The target is nucleoside-triphosphatase HY930_04910.

Target sequence: MKLLITGLPGCGKTTLCRKIIQALKDKKIGGILSEEIREGGERKGFRIVDIKTGAEGILAHVAQREGPRVGKYRVNLGDVDKFSGAMEEDCDLVIIDEVGPMELHSERFIKAVRAAFESGRNVIATIHYTSKHPLVQELKRRKDVIIYELSEANRNKVLEEILRRFQG

Starting minibinder: QLLNFRLPNLPGMSPRVQELFNQYIRAVADGDNELAESILVAILDEIGDPELFRRWYREVMAAYERSQ

A model of the two together, with the target as the first chain:
């Protein structure tokens, strides 16, 4: 089963992934999550988290001195490359939050995402509604992919439908 | 190609956010998707409020699409 969850920034994609992880604790879940880094109410960057191990790295940060720029942040390509291995670990479900503009600067990340979707494993990946990146377009064109467009109005329905697909 | 596009007058939108949306639309029109995504991240940070960002984004994009 291959799922893409699309939506505008801030629509609750990461929260949905966390709810899925919580609801499916009996499954072996791997992959990555991104989390905001905030100081005094101001967003300073994002960390990248290995779901299986809980290990944390820097996805992007205002204090990052080198790497591609996205908005006011620079991407930590070293950590993105390193954490891409989380998508290759032995598990029943790979969650990829997010196949987004920061992560897509890493060729290692792109290869790991593609390999996950080509594997026999279950995959849930989040993407930006606005993305025109070639990998994102490639994933959307797969015949075995189901796409959910997440909004404030349908978040609970989307969660319930996703969990129902794993019933059994 | 931006021949007919004008940024809608959205109450409460700061001059800085207006400028960023204009830059975003130009990047989209030029097919510079990497730049467009980077500007979009900057817009979200400048607005700060995700619900307001999504509302203004939808209004700006509706205006852009009508101009095409």
């Amino acid at each position: 089963m291959k799922l893409l969850i699309t939506g505008l920034p801030g629509c609750g994609k990461t929260t949905l992934c966390r709810k899925i992880i919580q609801a499916l604790k009996d499954k072996k879940i791997g992959g990555i999550l991104s989390e905001e880094i905030r100081e005094g109410g101001e967003r300073k960057g994002f960390r990248i988290v290995d779901i299986k191990t809980g290990a944390e790295g820097i996805l992007a940060h205002v204090a990052q001195r080198e790497g591609p720029r996205v908005g006011k942040y620079r991407v930590n390509l070293g950590d993105v490359d390193k954490f891409s291995g989380a998508m290759e670990e032995d598990c029943d479900l790979v969650i990829i939050d997010e196949v987004g503009p920061m992560e897509l600067h890493s060729e290692r990340f792109i290869k790991a995402v593609r390999a996950a979707f080509e594997s026999g494993r279950n995959v849930i990946a989040t993407i930006h509604y606005t993305s025109k990146h070639p990998l994102v377009q490639e994933l959307k064109r797969r015949k075995d992919v189901i796409i959910y467009e997440l909004s404030e109005a349908n978040r609970n329905k989307v969660l319930e439908e996703i969990l129902r697909r794993f019933q059994g | 190609q931006l021949l007919n596009f004008r940024l809608p007058n959205l109450p409460g939108m700061s001059p800085r956010v207006q400028e960023l949306f204009n830059q975003y639309i130009r990047a989209v029109a030029d097919g510079d998707n990497e730049l467009a995504e980077s500007i979009l991240v900057a817009i979200l940070d400048e607005i700060g409020d995700p619900e307001l960002f999504r509302r203004w984004y939808r209004e700006v994009m509706a205006a852009y699409e009508r101009s095409q």

Every structure and outcome here came from computational prediction rather than laboratory measurement.

## Variant 1

Glu37Tyr/Phe53Trp ranked far worse than the starting design, which remained the template. In the binder's second helix, Glu37 had hydrogen-bonded to target His128 and Thr130; in its third, Phe53 had rested against target Pro9. The variant could not be placed reliably, perhaps because a larger ring did not fit at one of these sites.

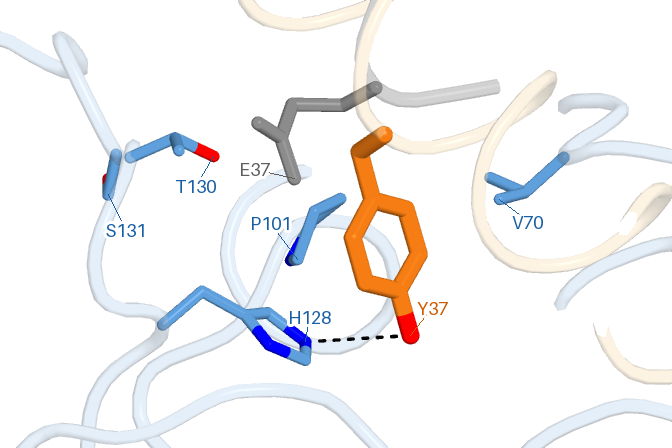
Binder Glu37Tyr near target His128 and Thr130, with the old side chain gray, the new one orange and target residues blue. Dashes in these pictures mark polar contacts in a single prediction; the description keeps to bonds found in a majority of the models.

## Variant 2

Glu34Lys/Asp45Tyr/Phe53Leu/Arg54Glu was predicted to weaken binding greatly. Binder Asp45 had formed a salt bridge with target Arg43, while binder Arg54 had paired with Glu152 and hydrogen-bonded to the backbone of Pro9 and Gly10. No trustworthy complex emerged, plausibly because one charge was removed and the other reversed.

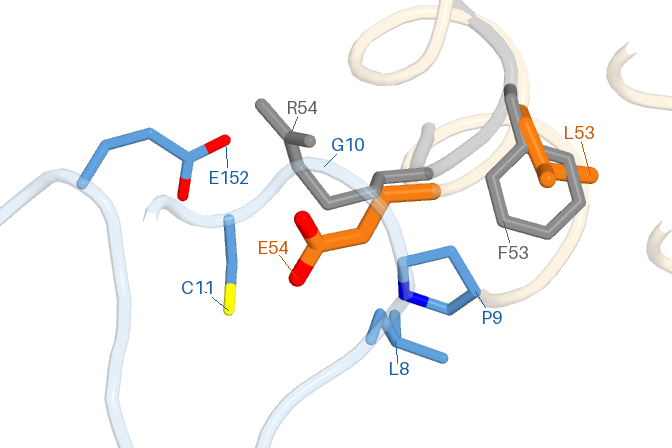
Arg54Glu/Phe53Leu laid onto the template's pose, near target Pro9, Gly10 and Glu152.

## Variant 3

Leu40Phe/Tyr57Phe ranked far better and became the template. Binder Leu40, in the second helix, had touched only target Thr130, whereas phenylalanine also reached Leu8, Pro9 and His128. In the third helix, Phe57 kept the tyrosine's contacts with target Leu8 and Thr130 and added Tyr129. The larger ring at 40 probably filled this partly nonpolar surface better, and shedding a hydroxyl may have eased burial at 57, although their contributions could not be separated.

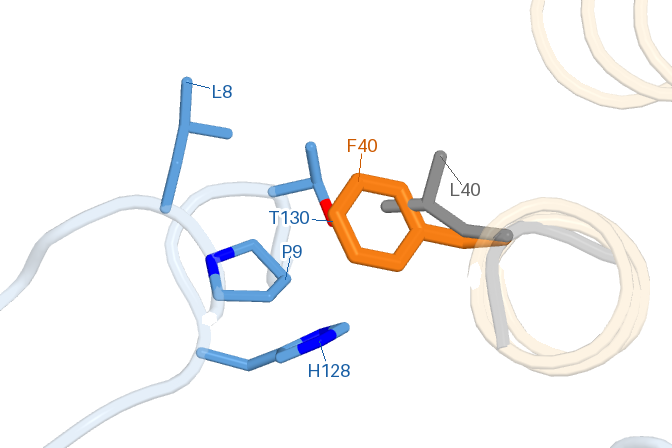
Leu40Phe beside target Leu8, Pro9, His128 and Thr130.

## Variant 4

The predicted effect of Asp45Gln/Phe53Leu/Arg54Lys/Phe57His was strongly negative, and the binder's placement became uncertain. Glutamine lacked the charge to pair with target Arg43, lysine offered fewer hydrogen-bond donors than arginine, and histidine brought polarity to a position beside target Leu8. Any of these could have contributed.

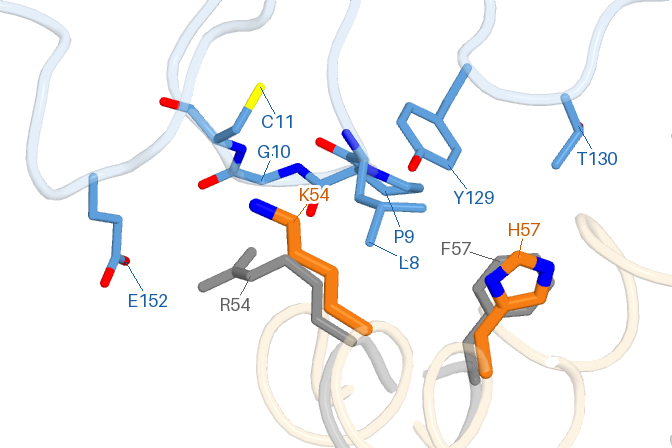
Arg54Lys/Phe57His superposed on the template's pose, near target Leu8, Tyr129 and Glu152.

## Variant 5

Glu37Asp/Ser38Gln/Phe53Met/Arg54Val ranked far lower, with no dependable binding mode. Aspartate may have been too short to reach target His128 and Thr130, and glutamine too long to replace binder Ser38 against the backbone of target Gly71. Valine could supply none of arginine's polar side-chain interactions.

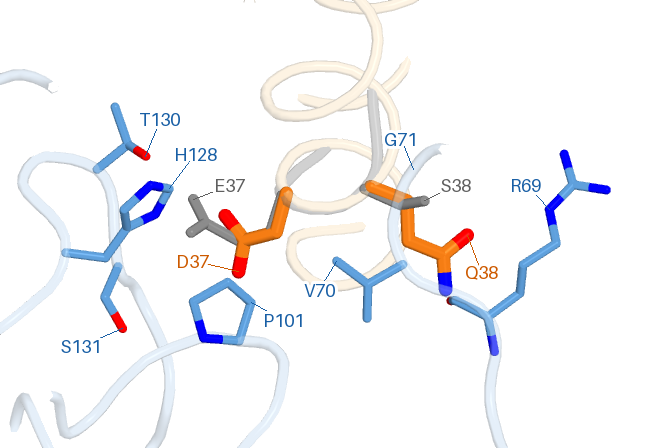
Glu37Asp/Ser38Gln overlaid on the template's pose, near target Gly71, His128 and Thr130.

## Variant 6

Leu44Trp/Arg58Phe ranked about level with the template and was not carried forward. Tryptophan extended the contact at binder position 44 from target Pro9 to Gly10 and Arg43, and Phe58 added target Tyr129 while staying against Leu8. Binder Arg54, however, lost its hydrogen bonds to the target backbone and its salt bridge, so gains and losses may have cancelled.

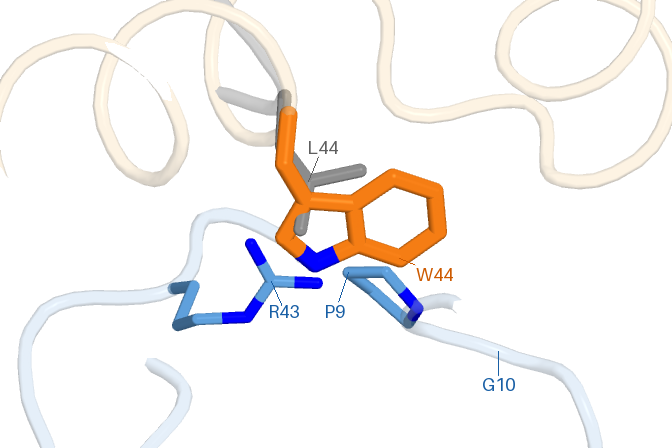
Leu44Trp beside target Pro9, Gly10 and Arg43.

## Variant 7

Tyr24Arg/Asp45Leu/Arg54Gln/Phe57Leu ranked much worse. Binder Tyr24, in the first helix, had only grazed target Thr130, but the other substitutions removed the charges facing target Arg43 and Glu152 and the ring beside Tyr129. The modelled complex was too uncertain to show which mattered.

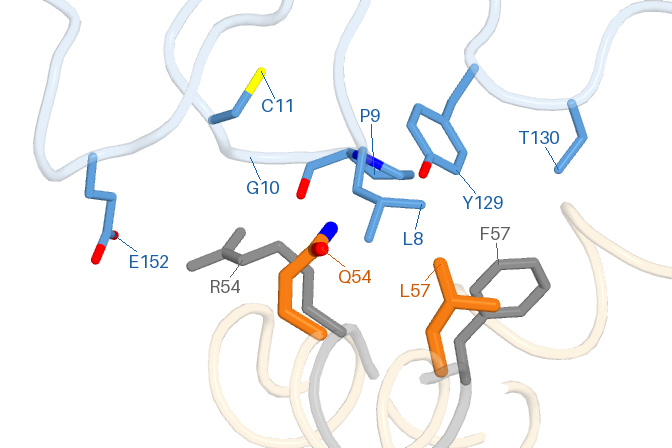
Arg54Gln/Phe57Leu laid onto the template's pose, near target Leu8, Tyr129 and Glu152.

## Variant 8

Asp45Glu/Arg54Leu was predicted to weaken binding sharply and gave no reliable pose. The acid facing target Arg43 merely grew longer, whereas leucine could neither donate side-chain hydrogen bonds to the target backbone nor pair with Glu152. Chemically, that made position 54 the likelier cause.

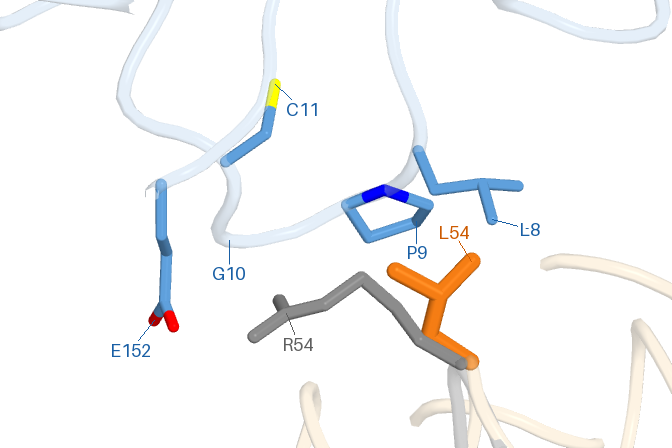
Arg54Leu superposed on the template's pose, near target Pro9, Gly10 and Glu152.

## Variant 9

Glu37Ala/Asp45Glu ranked far below the template. Binder Glu45 preserved the aspartate's salt bridge to target Arg43 and hydrogen bond to Tyr73. Ala37 still touched target Pro101 but lost the hydrogen bonds to His128 and Thr130, and binder Phe40 slipped away from Leu8. This pointed to Glu37 as an anchor, though a cost from the longer acid at 45 could not be excluded.

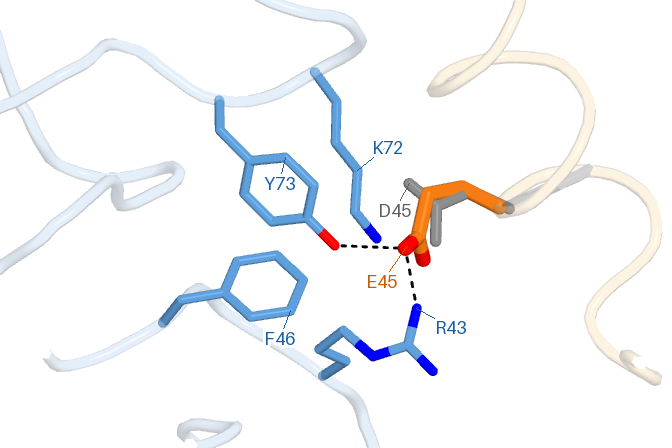
Asp45Glu beside target Arg43, Lys72 and Tyr73.

## Variant 10

For Glu37Tyr/Ser38Trp/Phe53Val/Arg54Met, the predicted effect was heavily negative, and no convincing complex formed. Adjacent large rings probably crowded the space where the binder's glutamate and serine had bonded to target His128, Thr130 and Gly71. The third helix also lost its ring against target Pro9 and its charge opposite Glu152.

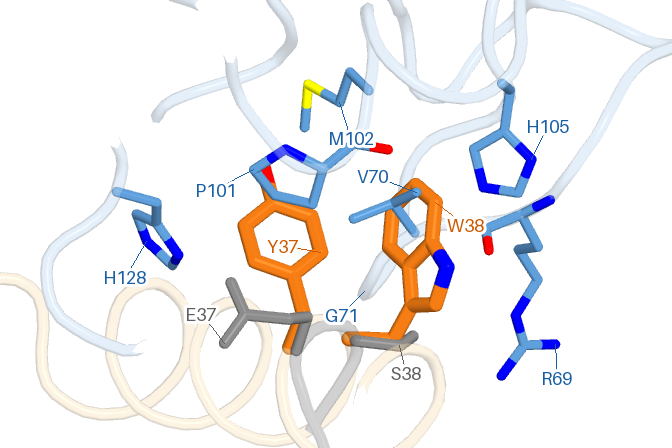
Ser38Trp/Glu37Tyr overlaid on the template's pose, near target Gly71, Pro101 and His128.

## Variant 11

Ile43Leu/Leu44Trp left the ranking essentially unchanged, and the template stayed. Binder position 43 made no consistent target contact with either side chain. Trp44 again spread across target Pro9, Gly10 and Arg43, this time without costing binder Arg54 its bonds. There was apparently room for the ring, but the extra contact brought no evident gain.

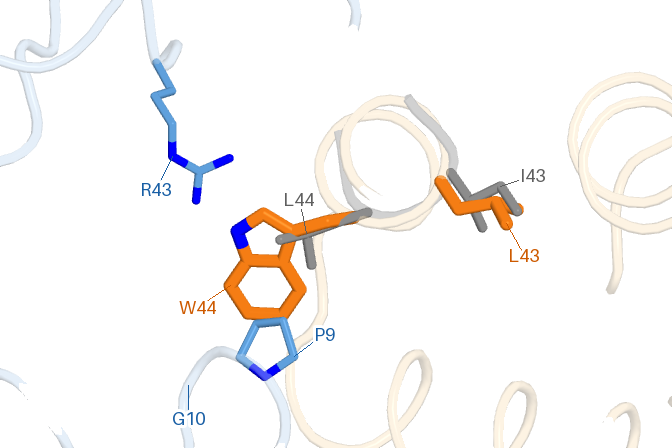
Leu44Trp/Ile43Leu with target Pro9, Gly10 and Arg43.

## Variant 12

Glu34His/Phe40Trp/Val41His/Asp45Trp ranked far worse, with the binder's position unresolved. All these sites lay along the second helix, where Glu34 had touched target His105 and Val41 had nestled against Val70, Gly71 and Tyr73. Added bulk may have held the helix off the surface, and the acid facing target Arg43 was gone too.

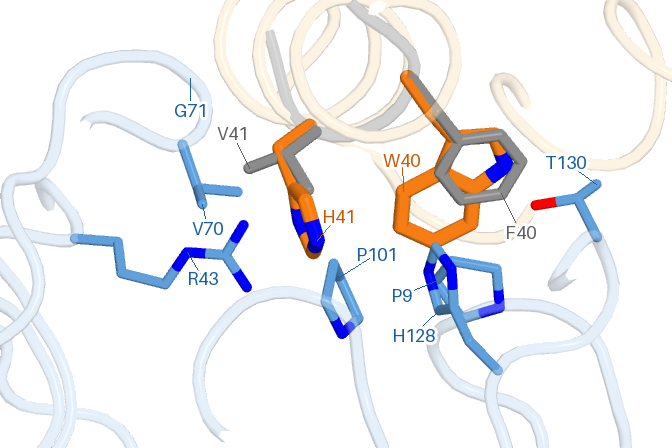
Phe40Trp/Val41His laid onto the template's pose, near target Pro9, Val70, Gly71 and His128.

## Variant 13

Asp45Lys/Pro50Ile was predicted to weaken binding substantially and yielded no credible pose. Binder Pro50 had only brushed target Pro9 and Gly10. The likelier problem was lysine at 45, which put a positive charge where the aspartate had sat beside target Arg43 and Lys72.

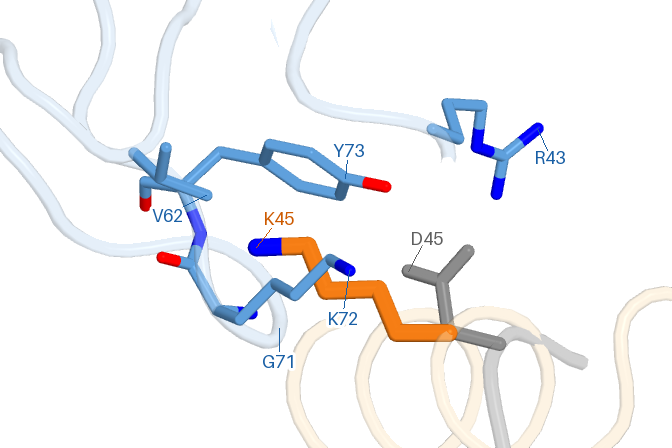
Asp45Lys superposed on the template's pose, near target Arg43, Lys72 and Tyr73.

## Variant 14

Tyr24Arg/Asp45Leu ranked much lower, again without a reliable complex, so this pair from variant 7 was damaging by itself. Leucine could make neither the salt bridge to target Arg43 nor the hydrogen bond to Tyr73. Binder Tyr24 hardly met the target, although replacing it might have disturbed the binder's own fold.

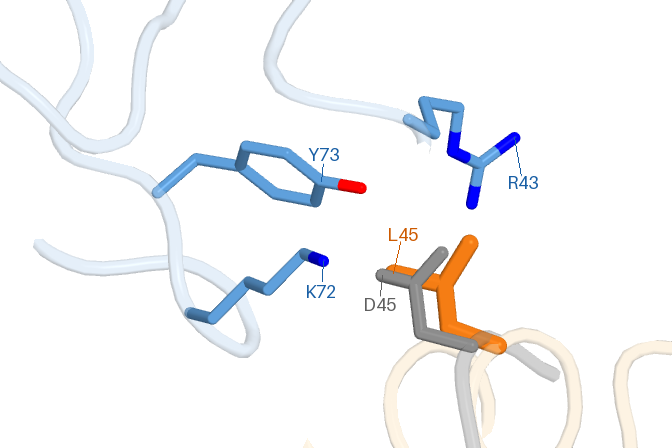
Asp45Leu overlaid on the template's pose, near target Arg43, Lys72 and Tyr73.

## Variant 15

The predicted effect of Tyr24Met/Leu44Glu/Phe53Arg/Arg54Lys was markedly negative. Binder Glu44 gained a salt bridge to target Arg43, but Arg53 left target Pro9 and lay near the like charge of target Arg38. Lys54 only skimmed target Glu152, with none of arginine's bonds, and binder Glu37 lost its hold on Thr130. These losses seemingly outweighed the new ion pair.

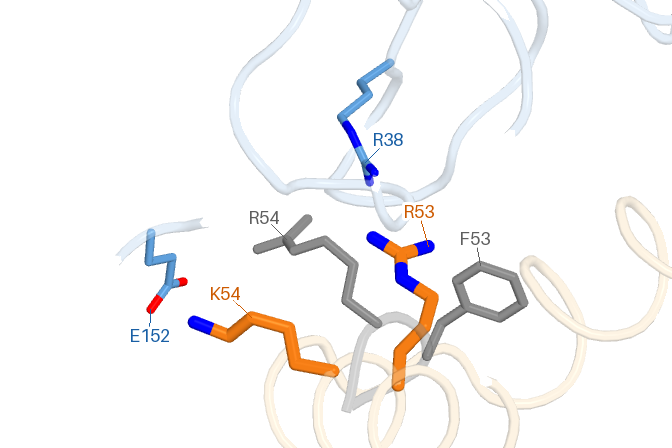
Arg54Lys/Phe53Arg with target Arg38 and Glu152, the template laid onto the new pose.

## Variant 16

Ala42Leu/Leu44Trp/Pro50Asp/Glu51Arg ranked better and became the template. Binder Ala42 had scarcely reached target Gly71, whereas leucine lay against both Gly71 and Lys72, and Trp44 covered target Pro9, Arg43 and Phe46. In the third helix, Asp50 settled against target Gly10, and Arg51 formed a salt bridge with Glu152 where the glutamate had made no stable contact. Binder Ser38 lost its backbone-to-backbone hydrogen bond with Gly71 but kept the one from its side chain.

Since Leu44Trp had appeared in two neutral variants, the gain probably depended on the other substitutions, alone or together with it.

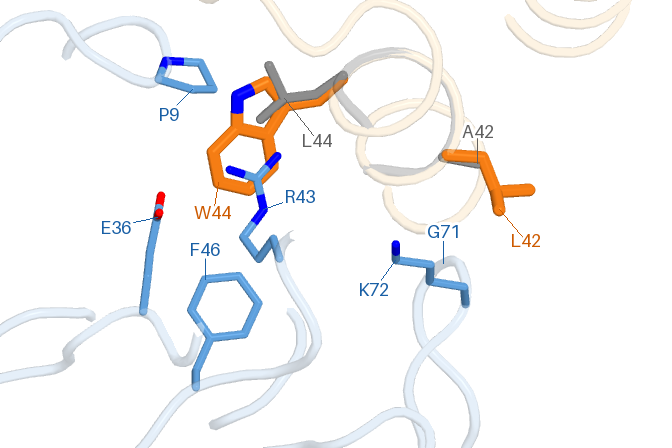
Leu44Trp/Ala42Leu beside target Pro9, Arg43, Phe46, Gly71 and Lys72.

## Variant 17

Glu34Met/Ser38Ala/Phe53Met/Arg54Gln ranked far worse than the new template. Binder Met34 still touched target His105, but Ala38 lacked the hydroxyl to bond to Gly71, and Met53 lost contact with Pro9. Gln54 retained target Leu8 and the hydrogen bond to Pro9 while losing those to Gly10 and the Glu152 salt bridge. The drop may have reflected these losses accumulating.

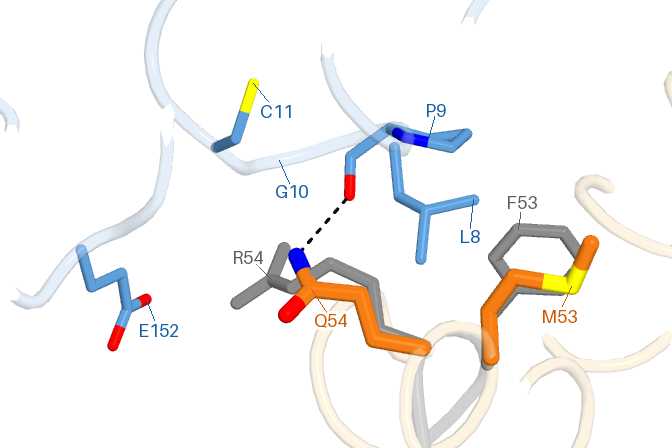
Arg54Gln/Phe53Met near target Leu8, Pro9, Gly10 and Glu152.

## What the predictions favor

The best design was variant 16, which carried Leu40Phe/Ala42Leu/Leu44Trp/Pro50Asp/Glu51Arg/Tyr57Phe and ranked far above the start, with a confidently modelled interface.

Final sequence: QLLNFRLPNLPGMSPRVQELFNQYIRAVADGDNELAESIFVLIWDEIGDDRLFRRWFREVMAAYERSQ

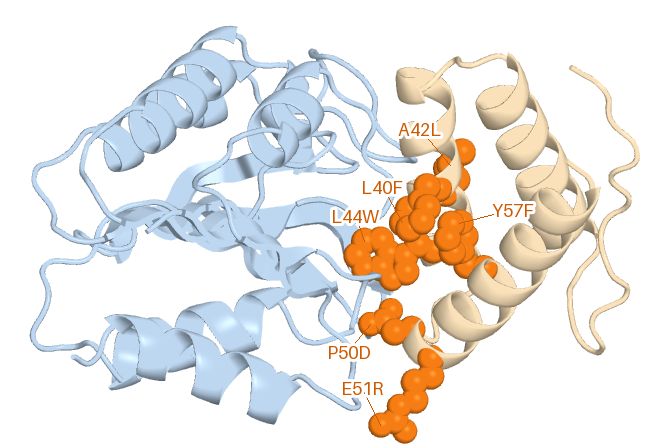
The final complex, with the target pale blue, the binder pale orange and side chains differing from the start as orange spheres.

The predictions favored phenylalanines at binder positions 40, 53 and 57, covering target Leu8, Pro9 and the stretch from His128 to Thr130. Around them, they favored Glu37 bonding to target His128 and Thr130, a small Ser38 and Val41 against Gly71, Asp45 facing Arg43 and Tyr73, and Arg54 reaching the Pro9 and Gly10 backbone and Glu152. Leu42, Trp44, Asp50 and Arg51 extended this interface as a group.

Every variant that replaced binder Glu37, Ser38, Asp45, Phe53 or Arg54 ranked far lower, even with similar residues, though none of these substitutions was tested alone. The predictions thus argued against removing or reversing these charges, crowding positions 37 and 38, or giving up the ring against target Pro9, and for adding nonpolar contact while leaving the polar anchors in place.